A tyrosine set in a helix, with charged and aliphatic side chains nearby, marked one surface of archease from Thermoprotei, the target for which a nanobody (VHH) was modified. Every structure and every effect on binding described here was predicted by computation, and none was measured.

Target sequence: MDTGTMGRIVEVEHTADVMYIVEAQSLEKLFEYAALGMFRYISPDLSRVSPIIGVELTCRGIDLENLLYRWLEDLIILHDTRGLVFSRFIVKGIYRVEEGGEQSYILKGFAAGERYDPRKHAPGIVVKAVTYSQMAIERVGDLWRVSIVLDI

Starting nanobody sequence: EVQLVESGGGVVQPGGSLRLSCAASGFTFSSYRMYWYRQAAGIERELIAAISITGYTYYVDSVKGRFTISRDNSENTMYLQMNSLRAEDTGLYYCARLAGDGRHYGPRYAKIWGQGTLVTVSS

Each trial mutated the working design, meaning the best nanobody up to that point. Residues were numbered sequentially along each chain, not by an antibody scheme.

## Trial 1: positions 32 and 56

Tyrosine 32 in CDR1 was mutated to histidine and tyrosine 56 in CDR2 to valine. Neither tyrosine had assignable contacts, because the starting nanobody could not be placed reliably on the target. Predicted affinity decreased, and the mutations were dropped. The variant's placement was also uncertain, leaving no structural explanation.

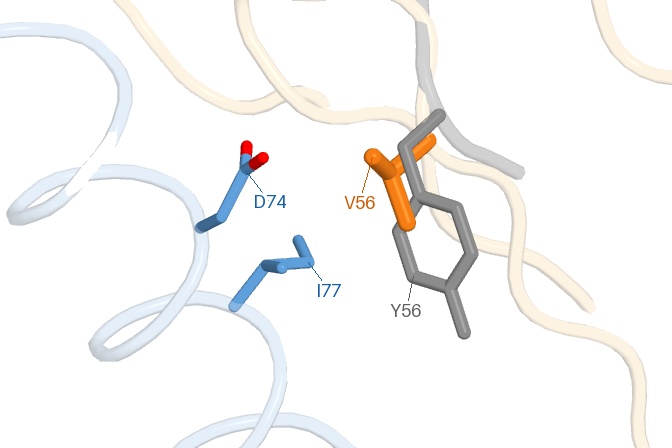
Tyrosine 56 to valine, with the earlier binder laid onto the new pose, showing the old side chain in gray, the new one in orange and target residues Asp74 and Ile77 in blue. These views use one predicted model apiece and draw its polar contacts as dashes; the discussion ignores those that don't recur across predictions.

## Trial 2: positions 33 and 109

Arginine 33 to lysine in CDR1 was paired with tyrosine 109 to serine in CDR3, again without known contacts. The pair lowered predicted affinity and was discarded. No dependable binding mode emerged to suggest why.

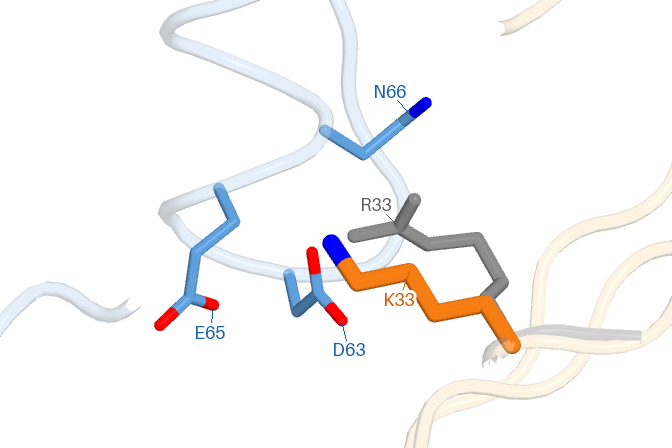
Arginine 33 to lysine, with the earlier binder laid onto the new pose and target residues Asp63, Glu65 and Asn66 drawn.

## Trial 3: positions 100 and 105

In CDR3, whose contacts were still undefined, glycine 100 was mutated to tyrosine and tyrosine 105 to isoleucine. Predicted affinity increased, and the variant became the working design. It adopted a credible pose in which Tyr100 lay against the target's Val126, while Ile105 had no consistent partner. An aromatic ring covering a hydrophobic side chain plausibly helped anchor the loop, although this trial did not separate the two mutations.

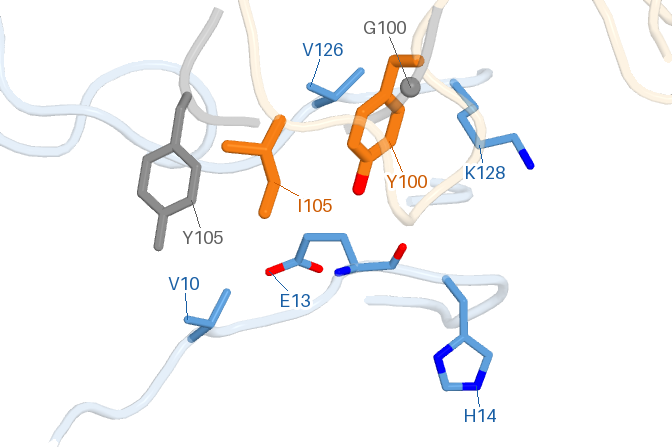
Glycine 100 to tyrosine and tyrosine 105 to isoleucine, with target residues including Glu13, Val126 and Lys128.

## Trial 4: position 54

Threonine 54 in CDR2, which touched and hydrogen-bonded to the target's Tyr69, was mutated to glutamate. An increase in predicted affinity followed, and the mutation was kept. Glu54 rested against both Tyr69 and Tyr132 of the target, while the binder's Ile53 loosened from the target's Ala129. The longer side chain may have helped by reaching a second aromatic ring.

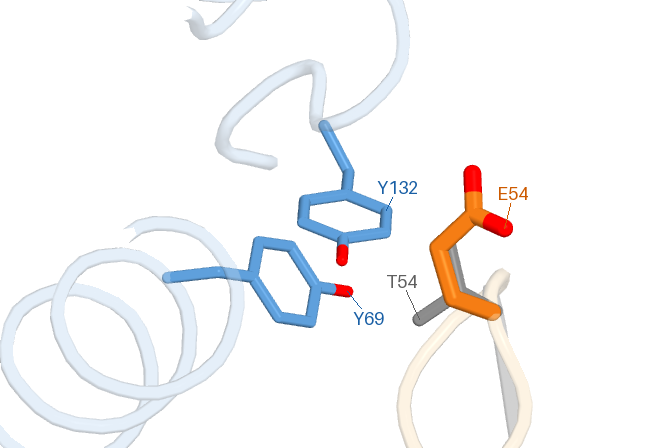
Threonine 54 to glutamate, with target residues Tyr69 and Tyr132.

## Trial 5: positions 100 and 103

Tyrosine 100 to aspartate was combined with arginine 103 to tyrosine, both in CDR3. Tyr100 had covered the target's Val126, whereas Arg103 had no persistent contact. Predicted affinity decreased sharply, and the working design stood. The variant no longer had a reliable pose. Replacing a ring with a charge beside a hydrophobic residue was a possible cause, but either mutation could have contributed.

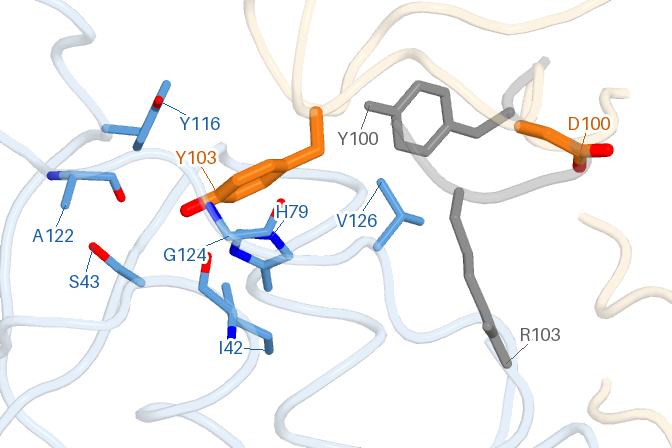
Arginine 103 to tyrosine and tyrosine 100 to aspartate, laid onto the earlier design's pose, with target residues including His79, Tyr116 and Val126.

## Trial 6: positions 53 and 57

Within CDR2, isoleucine 53 was mutated to valine and threonine 57 to alanine. Ile53 had only grazed the target's Ala129, and Thr57 had made a backbone hydrogen bond to the target's Arg70. Together they increased predicted affinity and were carried forward. Ala57 kept that bond, Val53 lightly touched the target's Tyr69 and Ala129, and the binder's Ser52 now packed against Tyr69. Smaller side chains perhaps let the loop settle more closely, though neither mutation could be credited alone.

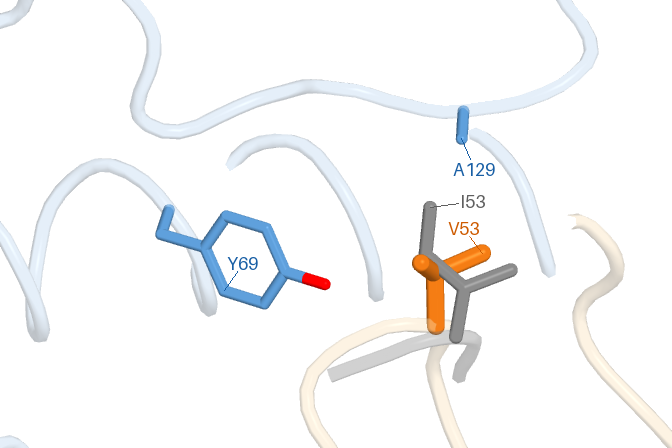
Isoleucine 53 to valine, with target residues Tyr69 and Ala129.

## Trial 7: positions 56 and 58

Tyrosine 56 to glutamate and tyrosine 58 to phenylalanine were introduced in CDR2. Tyr56 had lain across the target's helical residues Asn66, Tyr69 and Arg70, and Tyr58 against its Asp74 and Ile77. The result was a large decrease in predicted affinity, and both were set aside. The variant could not be positioned with confidence. Loss of the ring at 56, the hydroxyl at 58, or both may have weakened the hold on the helix.

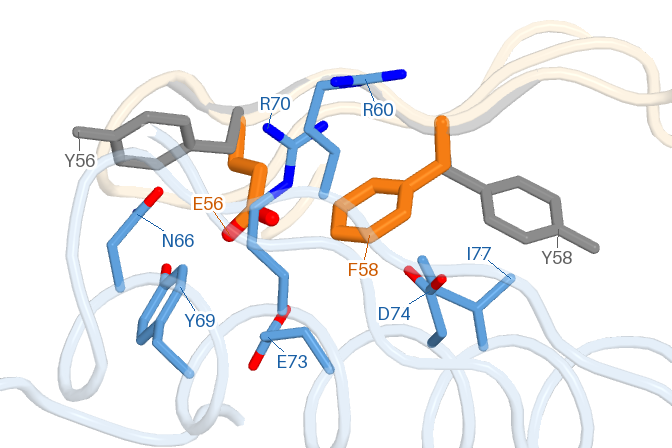
Tyrosine 56 to glutamate and tyrosine 58 to phenylalanine, laid onto the earlier design's pose, with target residues including Asn66, Tyr69, Arg70, Asp74 and Ile77.

## Trial 8: positions 56 and 98

Tyrosine 56 to glutamate was next paired with leucine 98 to proline in CDR3. Tyr56 had the same helical partners, and Leu98 had brushed the target's Asp80 and Val126. Predicted affinity decreased steeply, so neither was retained. Glu56 formed a salt bridge with the target's Arg70, but the pose shifted. The binder's Ser52 lost its packing on Tyr69, and its Ala57 and Arg108 lost hydrogen bonds to the target's Arg70 and His79, respectively. The new charge pair apparently could not offset the wider disruption.

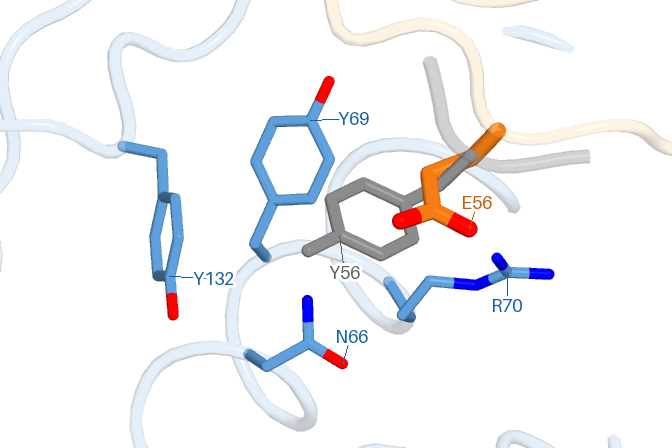
Tyrosine 56 to glutamate, with target residues Asn66, Tyr69, Arg70 and Tyr132.

## Trial 9: positions 54 and 108

Glutamate 54 was returned to threonine, and arginine 108 in CDR3 was mutated to glycine. Glu54 had contacted the target's Tyr69 and Tyr132. Arg108 had hydrogen-bonded to the target's His79 and the backbone of its Ile42 and Ile125, while lying against Tyr116 and Val126. This variant was rejected after a large decrease in predicted affinity. Thr54 still reached both tyrosines, but Gly108 only skimmed the target's His79, Asp80 and Gly83. The nanobody shifted, moving its Tyr56 from the target's Asn66 and Tyr69 to Glu73 and Asp74. Losing the arginine's network probably added to the cost of undoing trial 4.

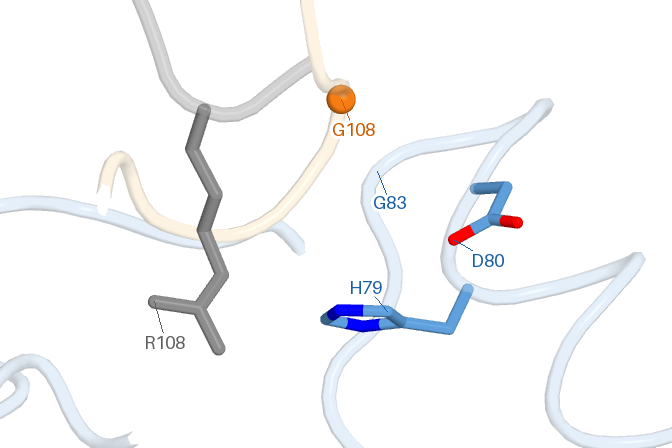
Arginine 108 to glycine, with the earlier binder laid onto the new pose and target residues His79, Asp80 and Gly83 drawn.

## Trial 10: position 98

Leucine 98, in marginal contact with the target's Asp80 and Val126, was mutated to proline alone. Predicted affinity decreased greatly, and leucine stayed. Pro98 grazed only Asp80, and the pose moved. The binder's Arg33 gained a hydrogen bond to the target's Val127 backbone, but Ala57 lost its bond to the target's Arg70, and Arg108 those to His79 and Ile125. Because proline restricts the backbone, the likely cause was an altered CDR3 shape more than lost direct contact.

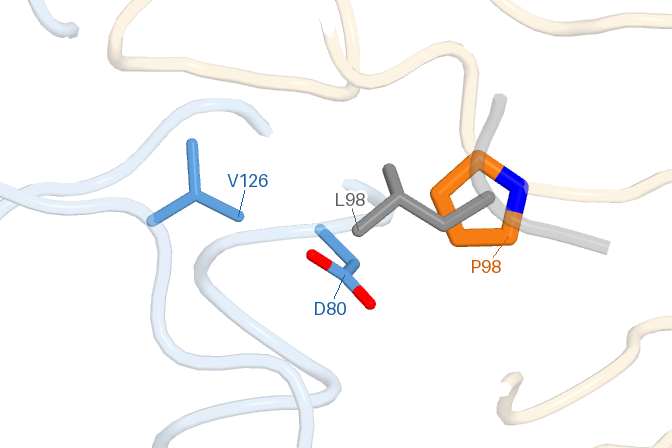
Leucine 98 to proline, with target residues Asp80 and Val126.

## Trial 11: position 56

Tyrosine 56 to glutamate was tested singly, replacing the ring that lay on the target's Asn66, Tyr69 and Arg70. It produced a large decrease in predicted affinity and was not adopted. Glu56 nevertheless hydrogen-bonded to Asn66, touched Tyr69 and formed a salt bridge with Arg70, and the binder's Val53 closed onto the target's Ala129. These contacts did not explain the loss. Possibly the broad ring was worth more than polar interactions that must compete with water.

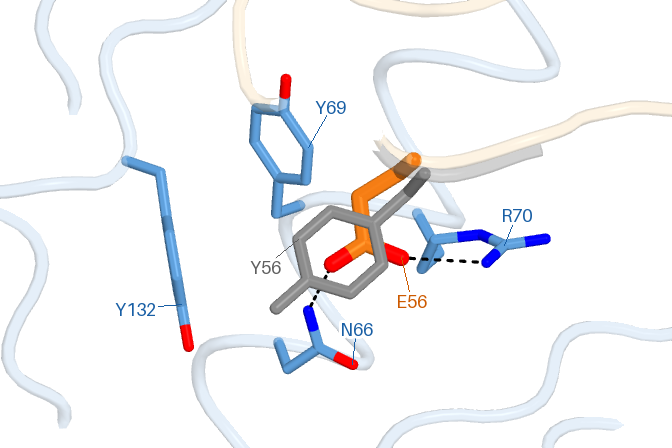
Tyrosine 56 to glutamate, with target residues Asn66, Tyr69, Arg70 and Tyr132.

## Trial 12: aspartate at position 100

Tyrosine 100, which by now rested on the target's Val126 and Lys128, was mutated to aspartate. Predicted affinity decreased, leaving the working design unchanged. Asp100 formed a salt bridge with Lys128 but left Val126 and sat near the target's like-charged Glu13. The binder's Arg108 lost its bonds to the target's His79 and Ile125, while its Tyr109 gained one to His79. The salt bridge seemed to compensate only partly for lost packing and added repulsion.

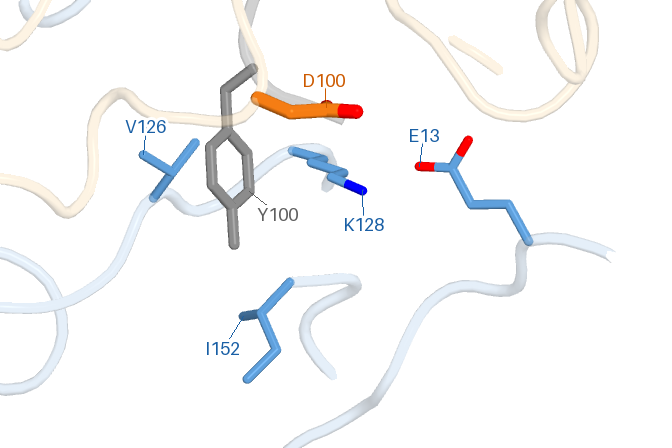
Tyrosine 100 to aspartate, with target residues Glu13, Val126, Lys128 and Ile152.

## Trial 13: glycine at position 100

Tyrosine 100 to glycine removed the side chain covering the target's Val126 and Lys128. The decrease in predicted affinity was large, and tyrosine was retained. Gly100 scarcely reached Val126, and the binder's Arg108 lost its bond to the target's His79. This supported Tyr100 as a source of the gain in trial 3. Glycine offered neither the ring's packing nor aspartate's salt bridge, which may explain its greater cost.

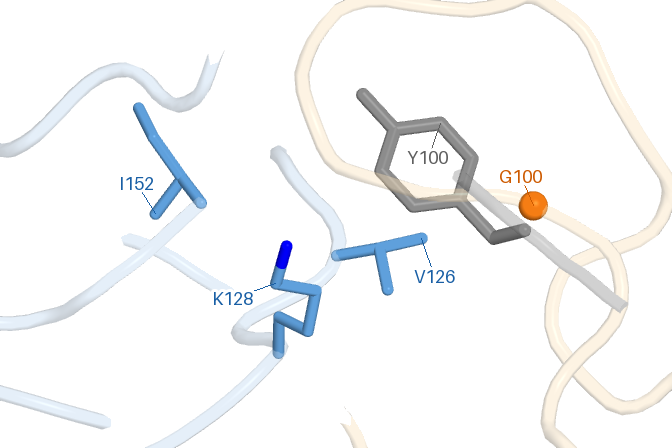
Tyrosine 100 to glycine, with target residues Val126, Lys128 and Ile152.

## Trial 14: positions 52 and 103

Serine 52 to threonine in CDR2 accompanied arginine 103 to serine in CDR3. Ser52 had touched and hydrogen-bonded to the target's Tyr69, and Arg103 had just reached its Glu13. With these mutations predicted affinity decreased, and both were dropped. Thr52 kept the hydrogen bond but packed against the target's Glu73 instead, Ser103 had no stable contact, and the binder's Arg108 lost its bond to His79. The added methyl group or weaker attraction to Glu13 could have been responsible.

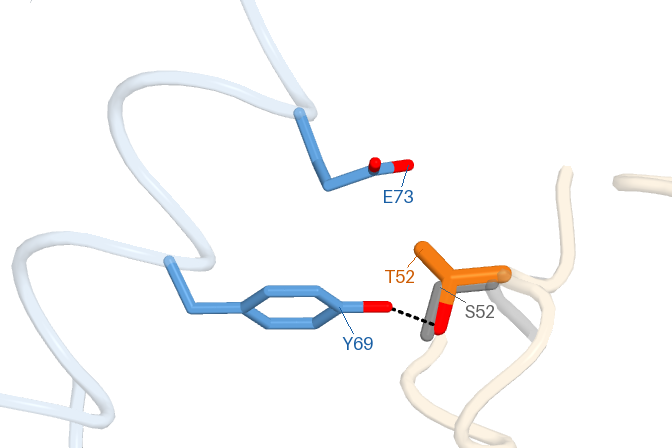
Serine 52 to threonine, with target residues Tyr69 and Glu73.

## Trial 15: positions 27 and 100

Phenylalanine 27 in CDR1 was mutated to valine and tyrosine 100 to phenylalanine. Phe27 had no regular target contact, whereas Tyr100 lay on the target's Val126 and Lys128. Predicted affinity decreased markedly, and the variant was discarded. Phe100 kept only Val126, and the binder's Arg108 lost its hydrogen bonds to the target's Ile42, His79 and Ile125. The tyrosine hydroxyl may have helped position CDR3, or Phe27 may have supported the loops from within; the trial could not distinguish these.

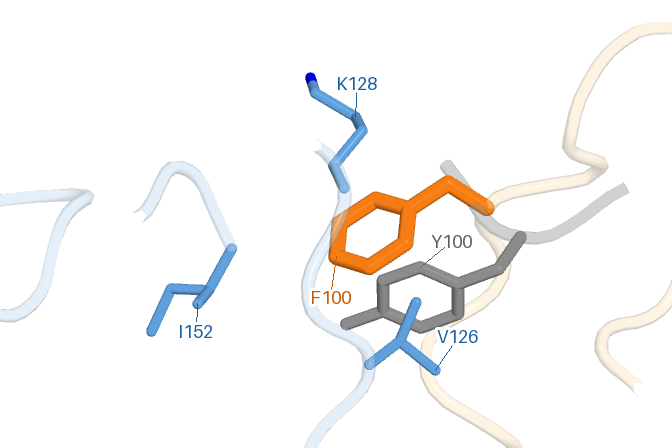
Tyrosine 100 to phenylalanine, with target residues Val126, Lys128 and Ile152.

## The final design and the target's preferences

The working design from trial 6 was the best overall, with a confidently modelled interface and a predicted affinity far above that of the start. It carried isoleucine 53 to valine, threonine 54 to glutamate, threonine 57 to alanine, glycine 100 to tyrosine and tyrosine 105 to isoleucine.

Final nanobody sequence: EVQLVESGGGVVQPGGSLRLSCAASGFTFSSYRMYWYRQAAGIERELIAAISVEGYAYYVDSVKGRFTISRDNSENTMYLQMNSLRAEDTGLYYCARLAYDGRHIGPRYAKIWGQGTLVTVSS

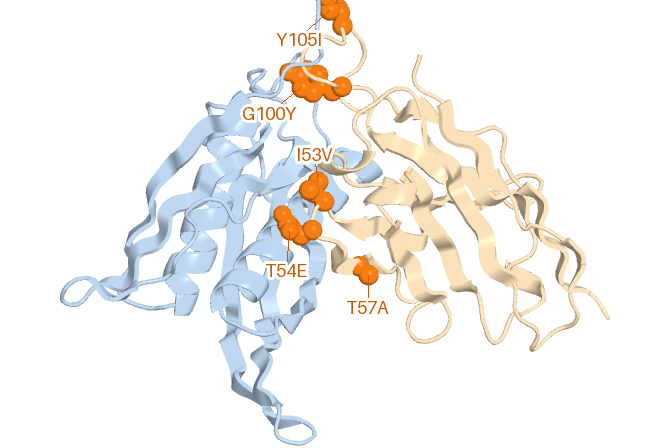
The final complex, with the target in pale blue, the binder in pale orange and side chains that differ from the start as orange spheres.

Against the target's helical face, the predictions favored a CDR2 with tyrosine at 56 covering Asn66, Tyr69 and Arg70, glutamate at 54 reaching Tyr69 and Tyr132, and compact residues at 52, 53 and 57. In the final model, the binder's Tyr58 also covered the target's Asp74 and Ile77, its Arg33 formed salt bridges with Glu73 and Asp80, and its Tyr35 met Ile77, Asp80 and Thr81, although none of these was tested alone.

In CDR3, the predictions favored tyrosine at 100 over the target's Val126 and Lys128. They also appeared to favor arginine at 108, whose hydrogen bonds to the target's His79 and backbone were disrupted in many variants with lower predicted affinity. Beside it, the binder's Tyr109 lay against the target's His79, Asp80, Gly83 and Tyr116. The predictions disfavored proline at 98, glycine at 100, and an acidic residue in place of tyrosine at 56 or 100, even when that exchange created a salt bridge.